The target was a DUF6908 domain-containing protein from Planctomycetaceae, possibly a single domain of it: MLSKLNKKAEKTFRVLLSDMKLHQSRIIDNSETFMKVHVEVIGKHHKSYVVSVAHYFIQEGDMCCDPDMTFMVNDTGVYPLTFQQAIPPIYQEAARIEDDGVKYAAKLQRDLTRFANDWMSNIQSQQF

The starting binder was an antibody Fv, numbered sequentially along its heavy and light chains: VH: QVQLVESGGGVVQPGRSLRLSCAASGFTSKVYFDHWVRQTPDRGLEWVAIIMSNGRSKFYADSVKGRFTISRDNYKNTLYLQMNSLRAEDTAVYFCARQVFEDLFHGFKEYWGQGTLVTVSS VL: DIQMTQSPSTLSASVGDRVTITCRASQSVSIYLAWYQQKPGKAPKLLIYKADNLETGVPSRFSGSGSGTEFTLTISGLQPDDFVTYYCLQSGRGFTFGQGTKVEIK

This is the structural model for those sequences.
């Protein structure tokens, strides 16, 4: 079964998403000391949206991301799909949306969900 | 039939600018990391910069921060290195390299260009 | 910045020999260390990634080991084409190459 964010993490996630539409993005930067959060709605599949959430900072005018995750979002919950970062170079595809459902690696997808729950908790305390 | 080809190297005076290009062809994956790496006979290999395929993440070696900019053009499928305020120590052969995500079972595969020579001298 | 110390700088050996090259990191880089081979006039070629994973198409005489701060590349049964230069690269804390090891025929 596909793993989803817990209720506290989902609440924070939906505050980040707000009422954004497909191809819209925003930056949450409510702290002078903590990393910024970039949120972007990058796709739609039936009743579900694909949303990117990235943690980044500005270094000498350049954007530096660590990490960047994508999520499937619908009325049943928020489900981690991918994780990437540049240092070390890592890309993990824990789930992929296909025409006939979601193909996923169960262990990896649960691991990313645990990480995302903690990450949303950190964002809540740092930005809100 | 995948290929990376660097261009734009040449001889330039200190303090001037130069832009390197790396043309990518034959790649089908949308997930990759692009690098610039440089090499001299006396210092060996030195990593210069990385950019993720989504364009949002870039990172630079301390020796080039503030002077060099990595970027890409998705329409031209081309990676760039803008080199400003060039110094003698920037003289090197510059390679581009791409780490391409193949699939869950094959992971990443790495490709390199042939290199282009940049000479910074008076 | 993390420093990578590669040794030896030069290694003399004969065809058929077993040789070992080491890289030491100033801080832990976990498993994020790669080994490269480079022939004169050519781009580097990836041999080993994530400390001990053999890249596709690389002969099994190449092997890697280590984690944290100390890593080794072993070549079992040197062949004529192996008398070239080798570099390690850490990618756990930025990106840093070792200084290189030139393997020369005795």
């Amino acid at each position: 079964m596909l793993s989803k964010l817990n209720k506290k993490a989902e609440k924070t996630f939906r505050v980040l998403l707000s009422d954004m539409k497909l191809h819209q993005s925003r930056i949450i930067d409510n702290s002078e000391t903590f990393m910024k959060v970039h949120v972007e709605v990058i796709g739609k599949h039936h009743k579900s949206y694909v949303v990117s959430v990235a943690h980044y900072f500005i270094q000498e005018g350049d954007m530096c991301c660590d990490p960047d995750m994508t999520f499937m979002v619908n009325d049943t919950g928020v489900y981690p799909l991918t994780f990437q970062q540049a240092i070390p170079p890592i890309y993990q595809e824990a789930a992929r949306i296909e025409d006939d459902g979601v193909k996923y690696a169960a262990k990896l997808q649960r691991d990313l969900t645990r990480f995302a729950n903690d990450w949303m908790s950190n964002i809540q305390s740092q930005q809100f | 039939q995948v290929q990376l080809v660097e261009s734009g190297g040449g001889v330039v005076q200190p303090g001037r600018s130069l832009r390197l290009s790396c043309a990518a062809s034959g790649f089908t994956s949308k997930v990759y990391f692009d690098h610039w790496v440089r090499q001299t006979p006396d210092r060996g290999l030195e990593w210069v910069a990385i950019i993720m395929s989504n364009g949002r993440s870039k990172f630079y070696a301390d020796s080039v921060k503030g002077r060099f900019t990595i970027s890409r053009d998705n329409y031209k499928n081309t990676l760039y290195l803008q080199m400003n305020s060039l110094r003698a120590e920037d003289t090197a052969v510059y390679f581009c390299a791409r780490q391409v995500f193949e699939d869950l079972f094959h992971g990443f595969k790495e490709y390199w260009g042939q290199g282009t020579l940049v000479t910074v001298s008076s | 910045d993390i420093q990578m110390t590669q040794s030896p700088s030069t290694l003399s050996a004969s065809v058929g020999d077993r040789v070992t090259i080491t890289c030491r990191a100033s801080q832990s880089v976990s498993i994020y260390l790669a080994w490269y081979q480079q022939k004169p006039g050519k781009a580097p070629k990836l041999l080993i990634y994530k400390a001990d994973n053999l890249e596709t198409g690389v002969p099994s005489r190449f092997s890697g080991s280590g984690s944290g701060t100390e890593f080794t590349l072993t070549i079992s049964g040197l062949q004529p084409d192996d008398f070239v230069t080798y570099y390690c690269l850490q990618s756990g804390r930025g990106f840093t190459f070792g200084q290189g090891t030139k393997v020369e025929i005795k």

The site consisted mainly of target strands and the loop from Ala86 to Pro89. Heavy CDR-H2 lay along target Asp62 to Asp68, while CDR-H1, CDR-H3 and the light chain gathered around Gln84 to Tyr91. All structures and binding changes reported here were computed, not measured. Each variant was compared with the reference, the best design up to that point.

Against the starting reference, mutating heavy serine 57 to asparagine, phenylalanine 59 to isoleucine and phenylalanine 108 to histidine lowered predicted affinity. Ser57 had hydrogen-bonded to the backbone of target Cys65, and Phe59 and Phe108 had rested against target Ile87 and Tyr91, respectively. The variant could not be placed reliably, and no single mutation could be blamed.

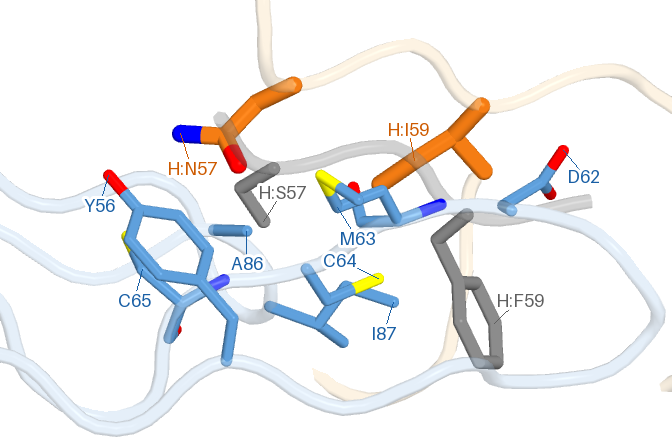
Heavy serine 57 to asparagine and phenylalanine 59 to isoleucine near target Cys65 and Ile87, with old side chains gray, new ones orange and target residues blue. These views use one predicted model apiece and draw its polar contacts as dashes; the text counts only contacts that most of the models share.

Introduced together, heavy isoleucine 50 to threonine, light tyrosine 32 to glutamate and light arginine 93 to leucine gave a severely compromised predicted affinity. Tyr32 in CDR-L1 had lain against target Pro88, whereas the other two only grazed the same loop. A charge may have suited the nonpolar proline poorly, but no dependable pose emerged to show this.

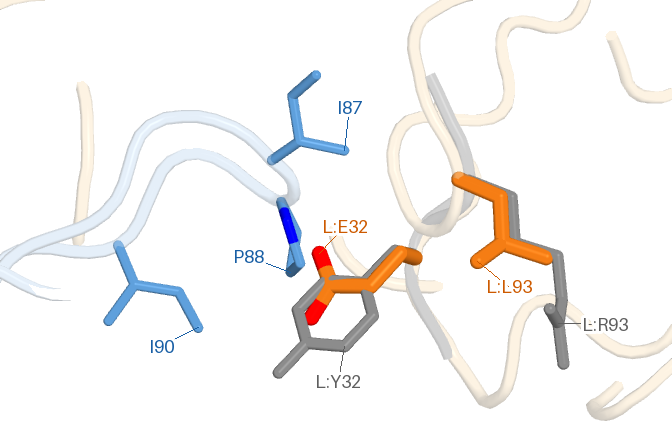
Light tyrosine 32 to glutamate and arginine 93 to leucine, overlaid on the reference pose, with target Ile87, Pro88 and Ile90.

With heavy isoleucine 50 to threonine, heavy serine 57 to leucine and light tyrosine 32 to asparagine, modelled affinity fell sharply. The binding mode was unresolved. Both the hydroxyl that bonded to target Cys65 and the ring covering target Pro88 had been removed, and either loss could have contributed.

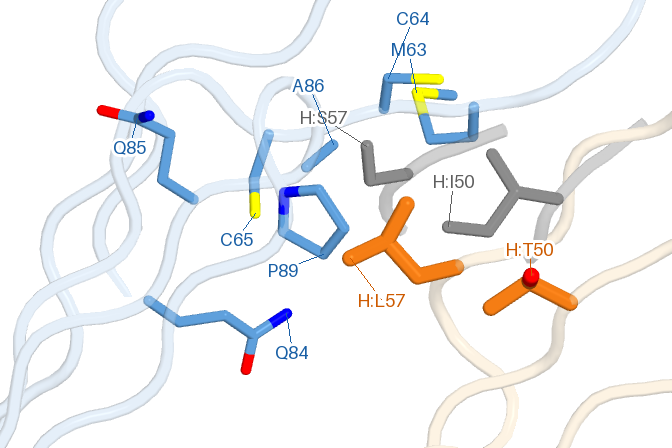
Heavy serine 57 to leucine and isoleucine 50 to threonine, with target Cys65, Ala86 and Pro89.

Introducing heavy glutamine 99 to leucine, heavy histidine 106 to glycine and light arginine 93 to proline lowered predicted binding and left the pose uncertain. Gln99 and Arg93 had only brushed target Pro89 and Ile87, and His106 had no lasting contact, so the contacts offered little explanation. Glycine and proline may have altered the shapes of CDR-H3 and CDR-L3.

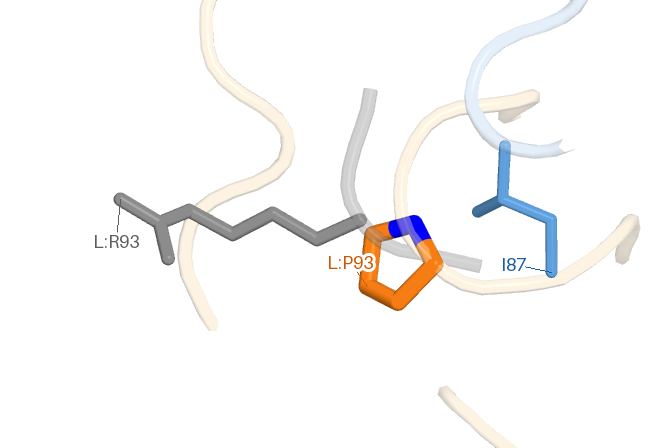
Light arginine 93 to proline beside target Ile87.

With heavy isoleucine 50 to valine, heavy lysine 58 to glutamine and light glycine 94 to serine, the modelled association seemed to deteriorate greatly, and no clear pose was found. Ile50 and Gly94 had been marginal contacts. Lys58 had lain against target Asp62 and made a backbone hydrogen bond with target Met63. Losing its charge beside the aspartate was one possible cause.

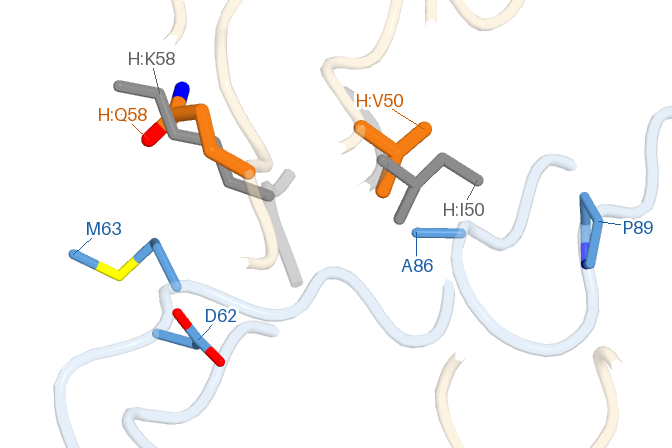
Heavy lysine 58 to glutamine and isoleucine 50 to valine, with target Asp62, Met63, Ala86 and Pro89.

Carrying light phenylalanine 95 to histidine, the binder was predicted to attach far less firmly, in no well-defined orientation. This CDR-L3 phenylalanine had pressed against target Ile87 and Pro89. A smaller, more polar ring probably covered these hydrophobic side chains poorly.

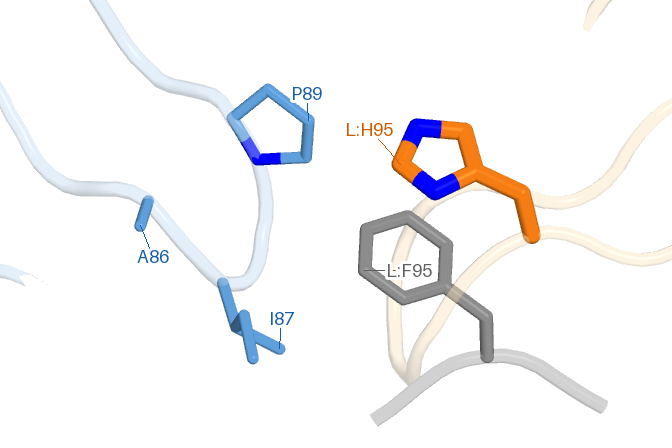
Light phenylalanine 95 to histidine, with target Ala86, Ile87 and Pro89.

Relative to the reference, heavy phenylalanine 101 to asparagine lowered predicted affinity. The CDR-H3 ring had packed against target Tyr91. The variant's own contacts could not be established, but a short amide would offer much less surface to an aromatic neighbor.

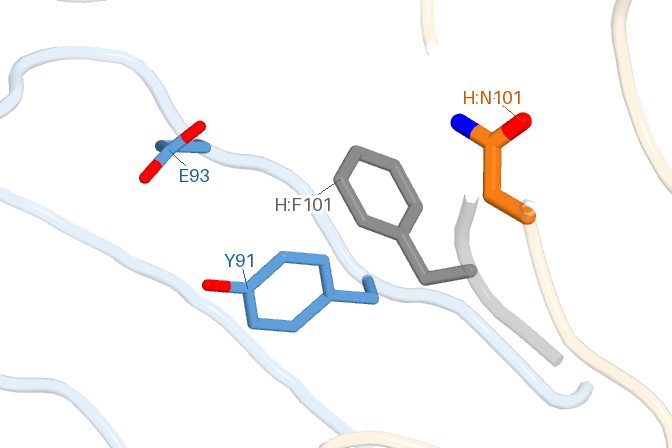
Heavy phenylalanine 101 to asparagine, overlaid on the reference pose, with target Tyr91 and Glu93.

Introduced alone, heavy lysine 58 to leucine gave a much poorer computed affinity and no trustworthy pose. Leucine could in principle keep the backbone bond to target Met63, but could not complement target Asp62. Like the earlier glutamine, it lacked the positive charge that this acidic neighbor appeared to favor.

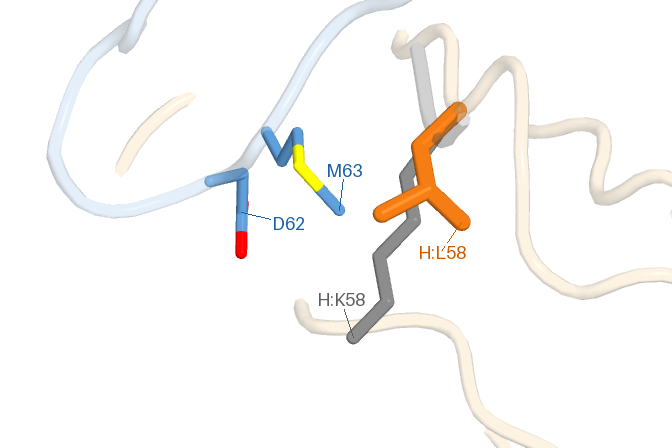
Heavy lysine 58 to leucine, overlaid on the reference pose, with target Asp62 and Met63.

With heavy serine 57 to isoleucine, predicted affinity fell and the placement became unreliable. A branched hydrocarbon could not replace the hydroxyl's bond to the backbone of target Cys65. Asparagine and leucine, tried in combinations, were also larger than serine, consistent with a preference for a small polar residue.

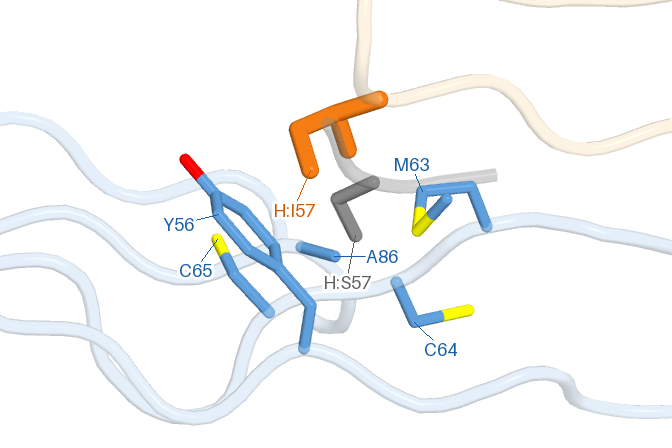
Heavy serine 57 to isoleucine, with target Tyr56 and Met63 to Cys65.

Introducing light tyrosine 32 to histidine raised predicted binding, and this variant became the reference. Histidine kept a flat ring against target Pro88, which glutamate and asparagine could not have supplied. Elsewhere, heavy Lys58 gained a salt bridge with target Asp62, while heavy Tyr60 and Phe108 lost their packing on target Asp62 and Tyr91. The local contact alone did not explain the gain.

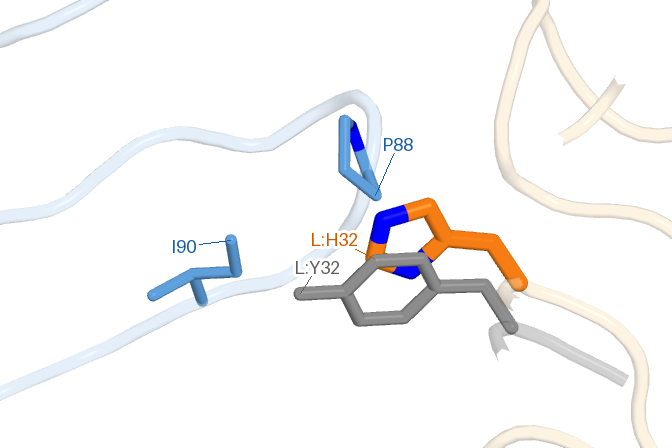
Light tyrosine 32 to histidine, with target Pro88 and Ile90.

With heavy valine 31 to alanine, the modelled association seemed to improve, and the mutation was carried forward. The smaller CDR-H1 residue still touched target Tyr91 and may have let its neighbors settle closer. Heavy Phe33 reached target Gln84, and heavy Ser53 gained a backbone hydrogen bond to Gln84 and contact with Tyr91. Heavy Ile50 and Arg56 gave up contacts with target Ala86 and Cys65, respectively.

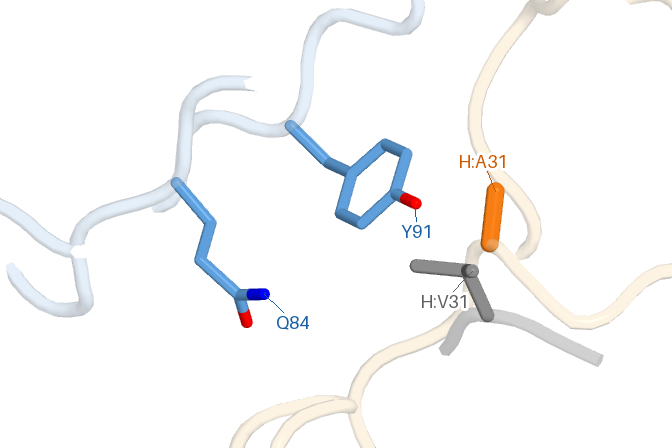
Heavy valine 31 to alanine, with target Gln84 and Tyr91.

Carrying heavy phenylalanine 33 to isoleucine, the binder was expected to attach less firmly. The CDR-H1 ring had spanned target Gln84, Gln85 and Pro89 to Tyr91, whereas isoleucine merely grazed Tyr91. Heavy Met52 also lost its contact with target Gln84. Hydrophobicity was apparently insufficient without the ring's breadth.

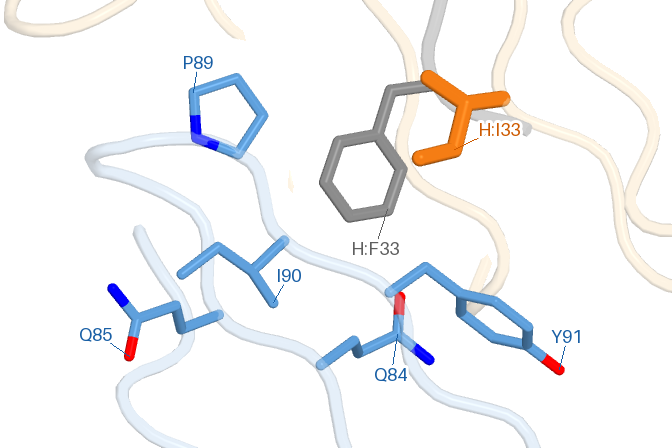
Heavy phenylalanine 33 to isoleucine, with target Gln84, Gln85 and Pro89 to Tyr91.

With the reference as the baseline, heavy leucine 104 to aspartate lowered predicted affinity. This CDR-H3 leucine had made a backbone hydrogen bond to target Glu93 and packed against Glu93, Ala95, Lys103 and Tyr104. Aspartate kept only a faint contact with Glu93. A short carboxylate probably could not cover this surface, and shared the glutamate's charge.

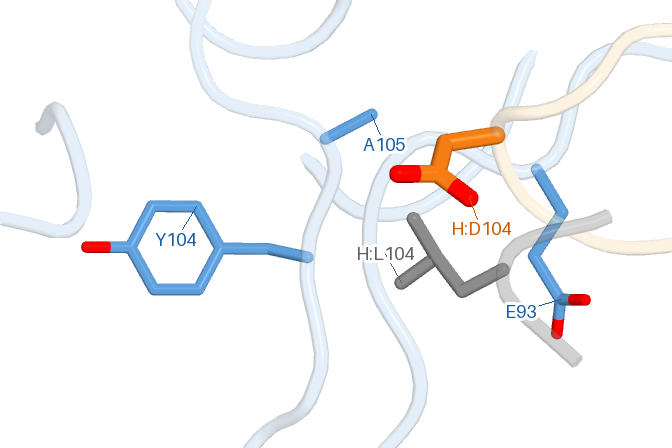
Heavy leucine 104 to aspartate, with the reference overlaid on the new pose, beside target Glu93, Tyr104 and Ala105.

Introduced nearby, heavy glutamate 102 to aspartate left predicted affinity essentially conserved, and the reference was kept. Glutamate had scarcely reached target Tyr91. Aspartate formed a salt bridge with target Arg96 but also approached the like-charged Glu93, and heavy Phe33 lost contact with target Gln84 and Gln85. These effects may have cancelled.

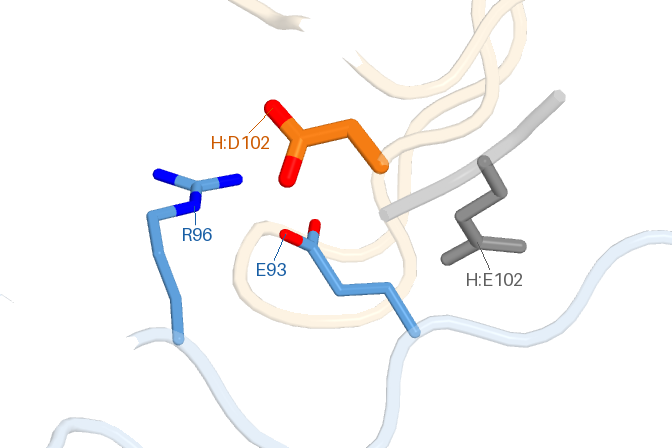
Heavy glutamate 102 to aspartate, with target Glu93 and Arg96.

With light histidine 32 to tryptophan, computed affinity rose, giving a new reference. The larger ring retained target Pro88 and extended to Ile90, plausibly burying more nonpolar surface. Heavy Phe59 also gained contact with target Phe57, and heavy Tyr60 a hydrogen bond to target Asp62.

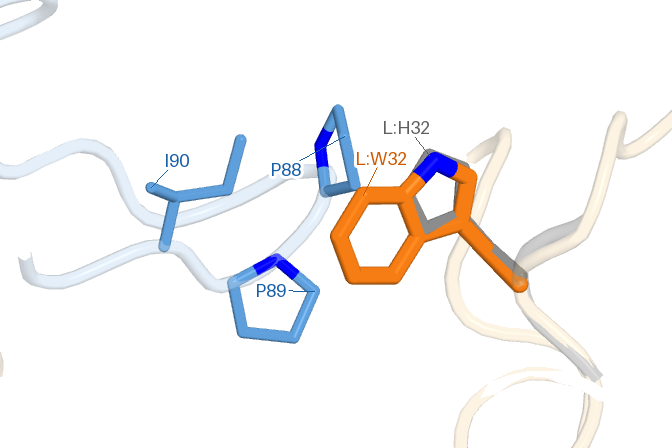
Light histidine 32 to tryptophan, with target Pro88, Pro89 and Ile90.

Introducing heavy methionine 52 to asparagine, leucine 104 to phenylalanine and phenylalanine 108 to glutamine raised predicted binding, and all three were carried forward. Asn52 exchanged packing along target Gln84 to Ala86 for a hydrogen bond to Gln84. Phe104 lost leucine's backbone bond to target Glu93 but spread further, adding target Ala94 and Ala105. Position 108 had no stable contact before or after. Broader packing and a matched pair of amides were both plausible contributors, but neither was tested alone.

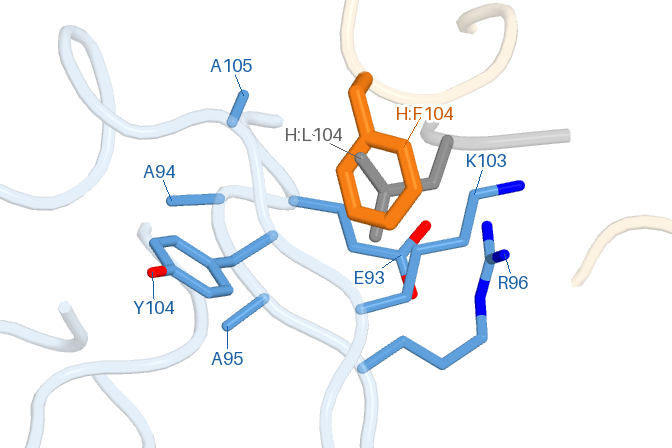
Heavy leucine 104 to phenylalanine, with target Glu93 to Arg96 and Lys103 to Ala105.

With heavy phenylalanine 33 to isoleucine, arginine 56 to glycine and phenylalanine 59 to tyrosine, the modelled association seemed to deteriorate severely, leaving no credible pose. Isoleucine 33 had already been unfavorable alone. Glycine removed the salt bridge from Arg56 to target Glu40, and tyrosine added a hydroxyl to a ring lying against target Phe57, Asp66, Ala86 and Ile87. Their shares of the loss remained unknown.

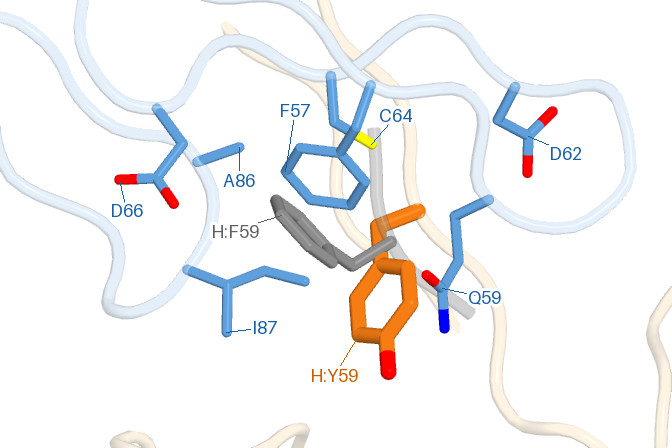
Heavy phenylalanine 59 to tyrosine, with target Phe57, Asp66, Ala86 and Ile87.

The best design overall combined heavy Ala31, Asn52, Phe104 and Gln108 with light Trp32. It was predicted to bind far better than the start, through a confidently modelled interface: VH: QVQLVESGGGVVQPGRSLRLSCAASGFTSKAYFDHWVRQTPDRGLEWVAIINSNGRSKFYADSVKGRFTISRDNYKNTLYLQMNSLRAEDTAVYFCARQVFEDFFHGQKEYWGQGTLVTVSS VL: DIQMTQSPSTLSASVGDRVTITCRASQSVSIWLAWYQQKPGKAPKLLIYKADNLETGVPSRFSGSGSGTEFTLTISGLQPDDFVTYYCLQSGRGFTFGQGTKVEIK

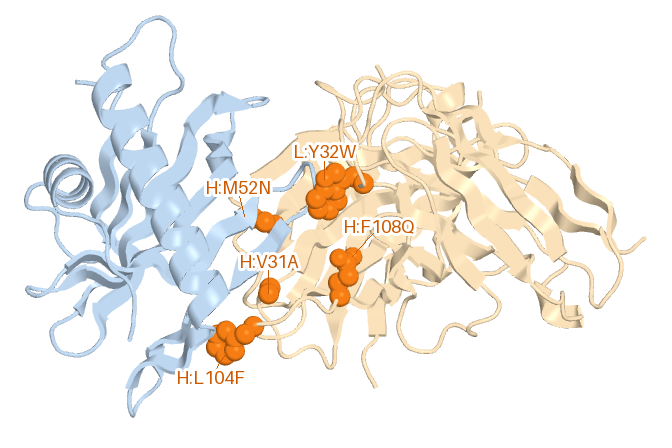
The final complex, with the target pale blue, the binder pale orange and side chains differing from the start as orange spheres.

Overall, the predictions favored aromatic cover of target Ile87 to Tyr91, supplied by phenylalanines at heavy 33, heavy 101 and light 95 and by tryptophan at light 32, with a small residue at heavy 31. The surface around target Glu93 to Ala105 suited a large hydrophobic side chain at heavy 104. The acidic side of the site favored lysine at heavy 58 opposite target Asp62, and a small hydroxyl-bearing residue at heavy 57, which ended up bonded to target Asp66. Heavy Asn52, Arg56 and Phe59 also held the final interface, although their individual value was not isolated. The predictions argued against replacing the interface phenylalanines at heavy 33, heavy 101 and light 95 with smaller or more polar residues, removing the charge at heavy 58, adding hydrophobic bulk at heavy 57, or placing an acid at heavy 104.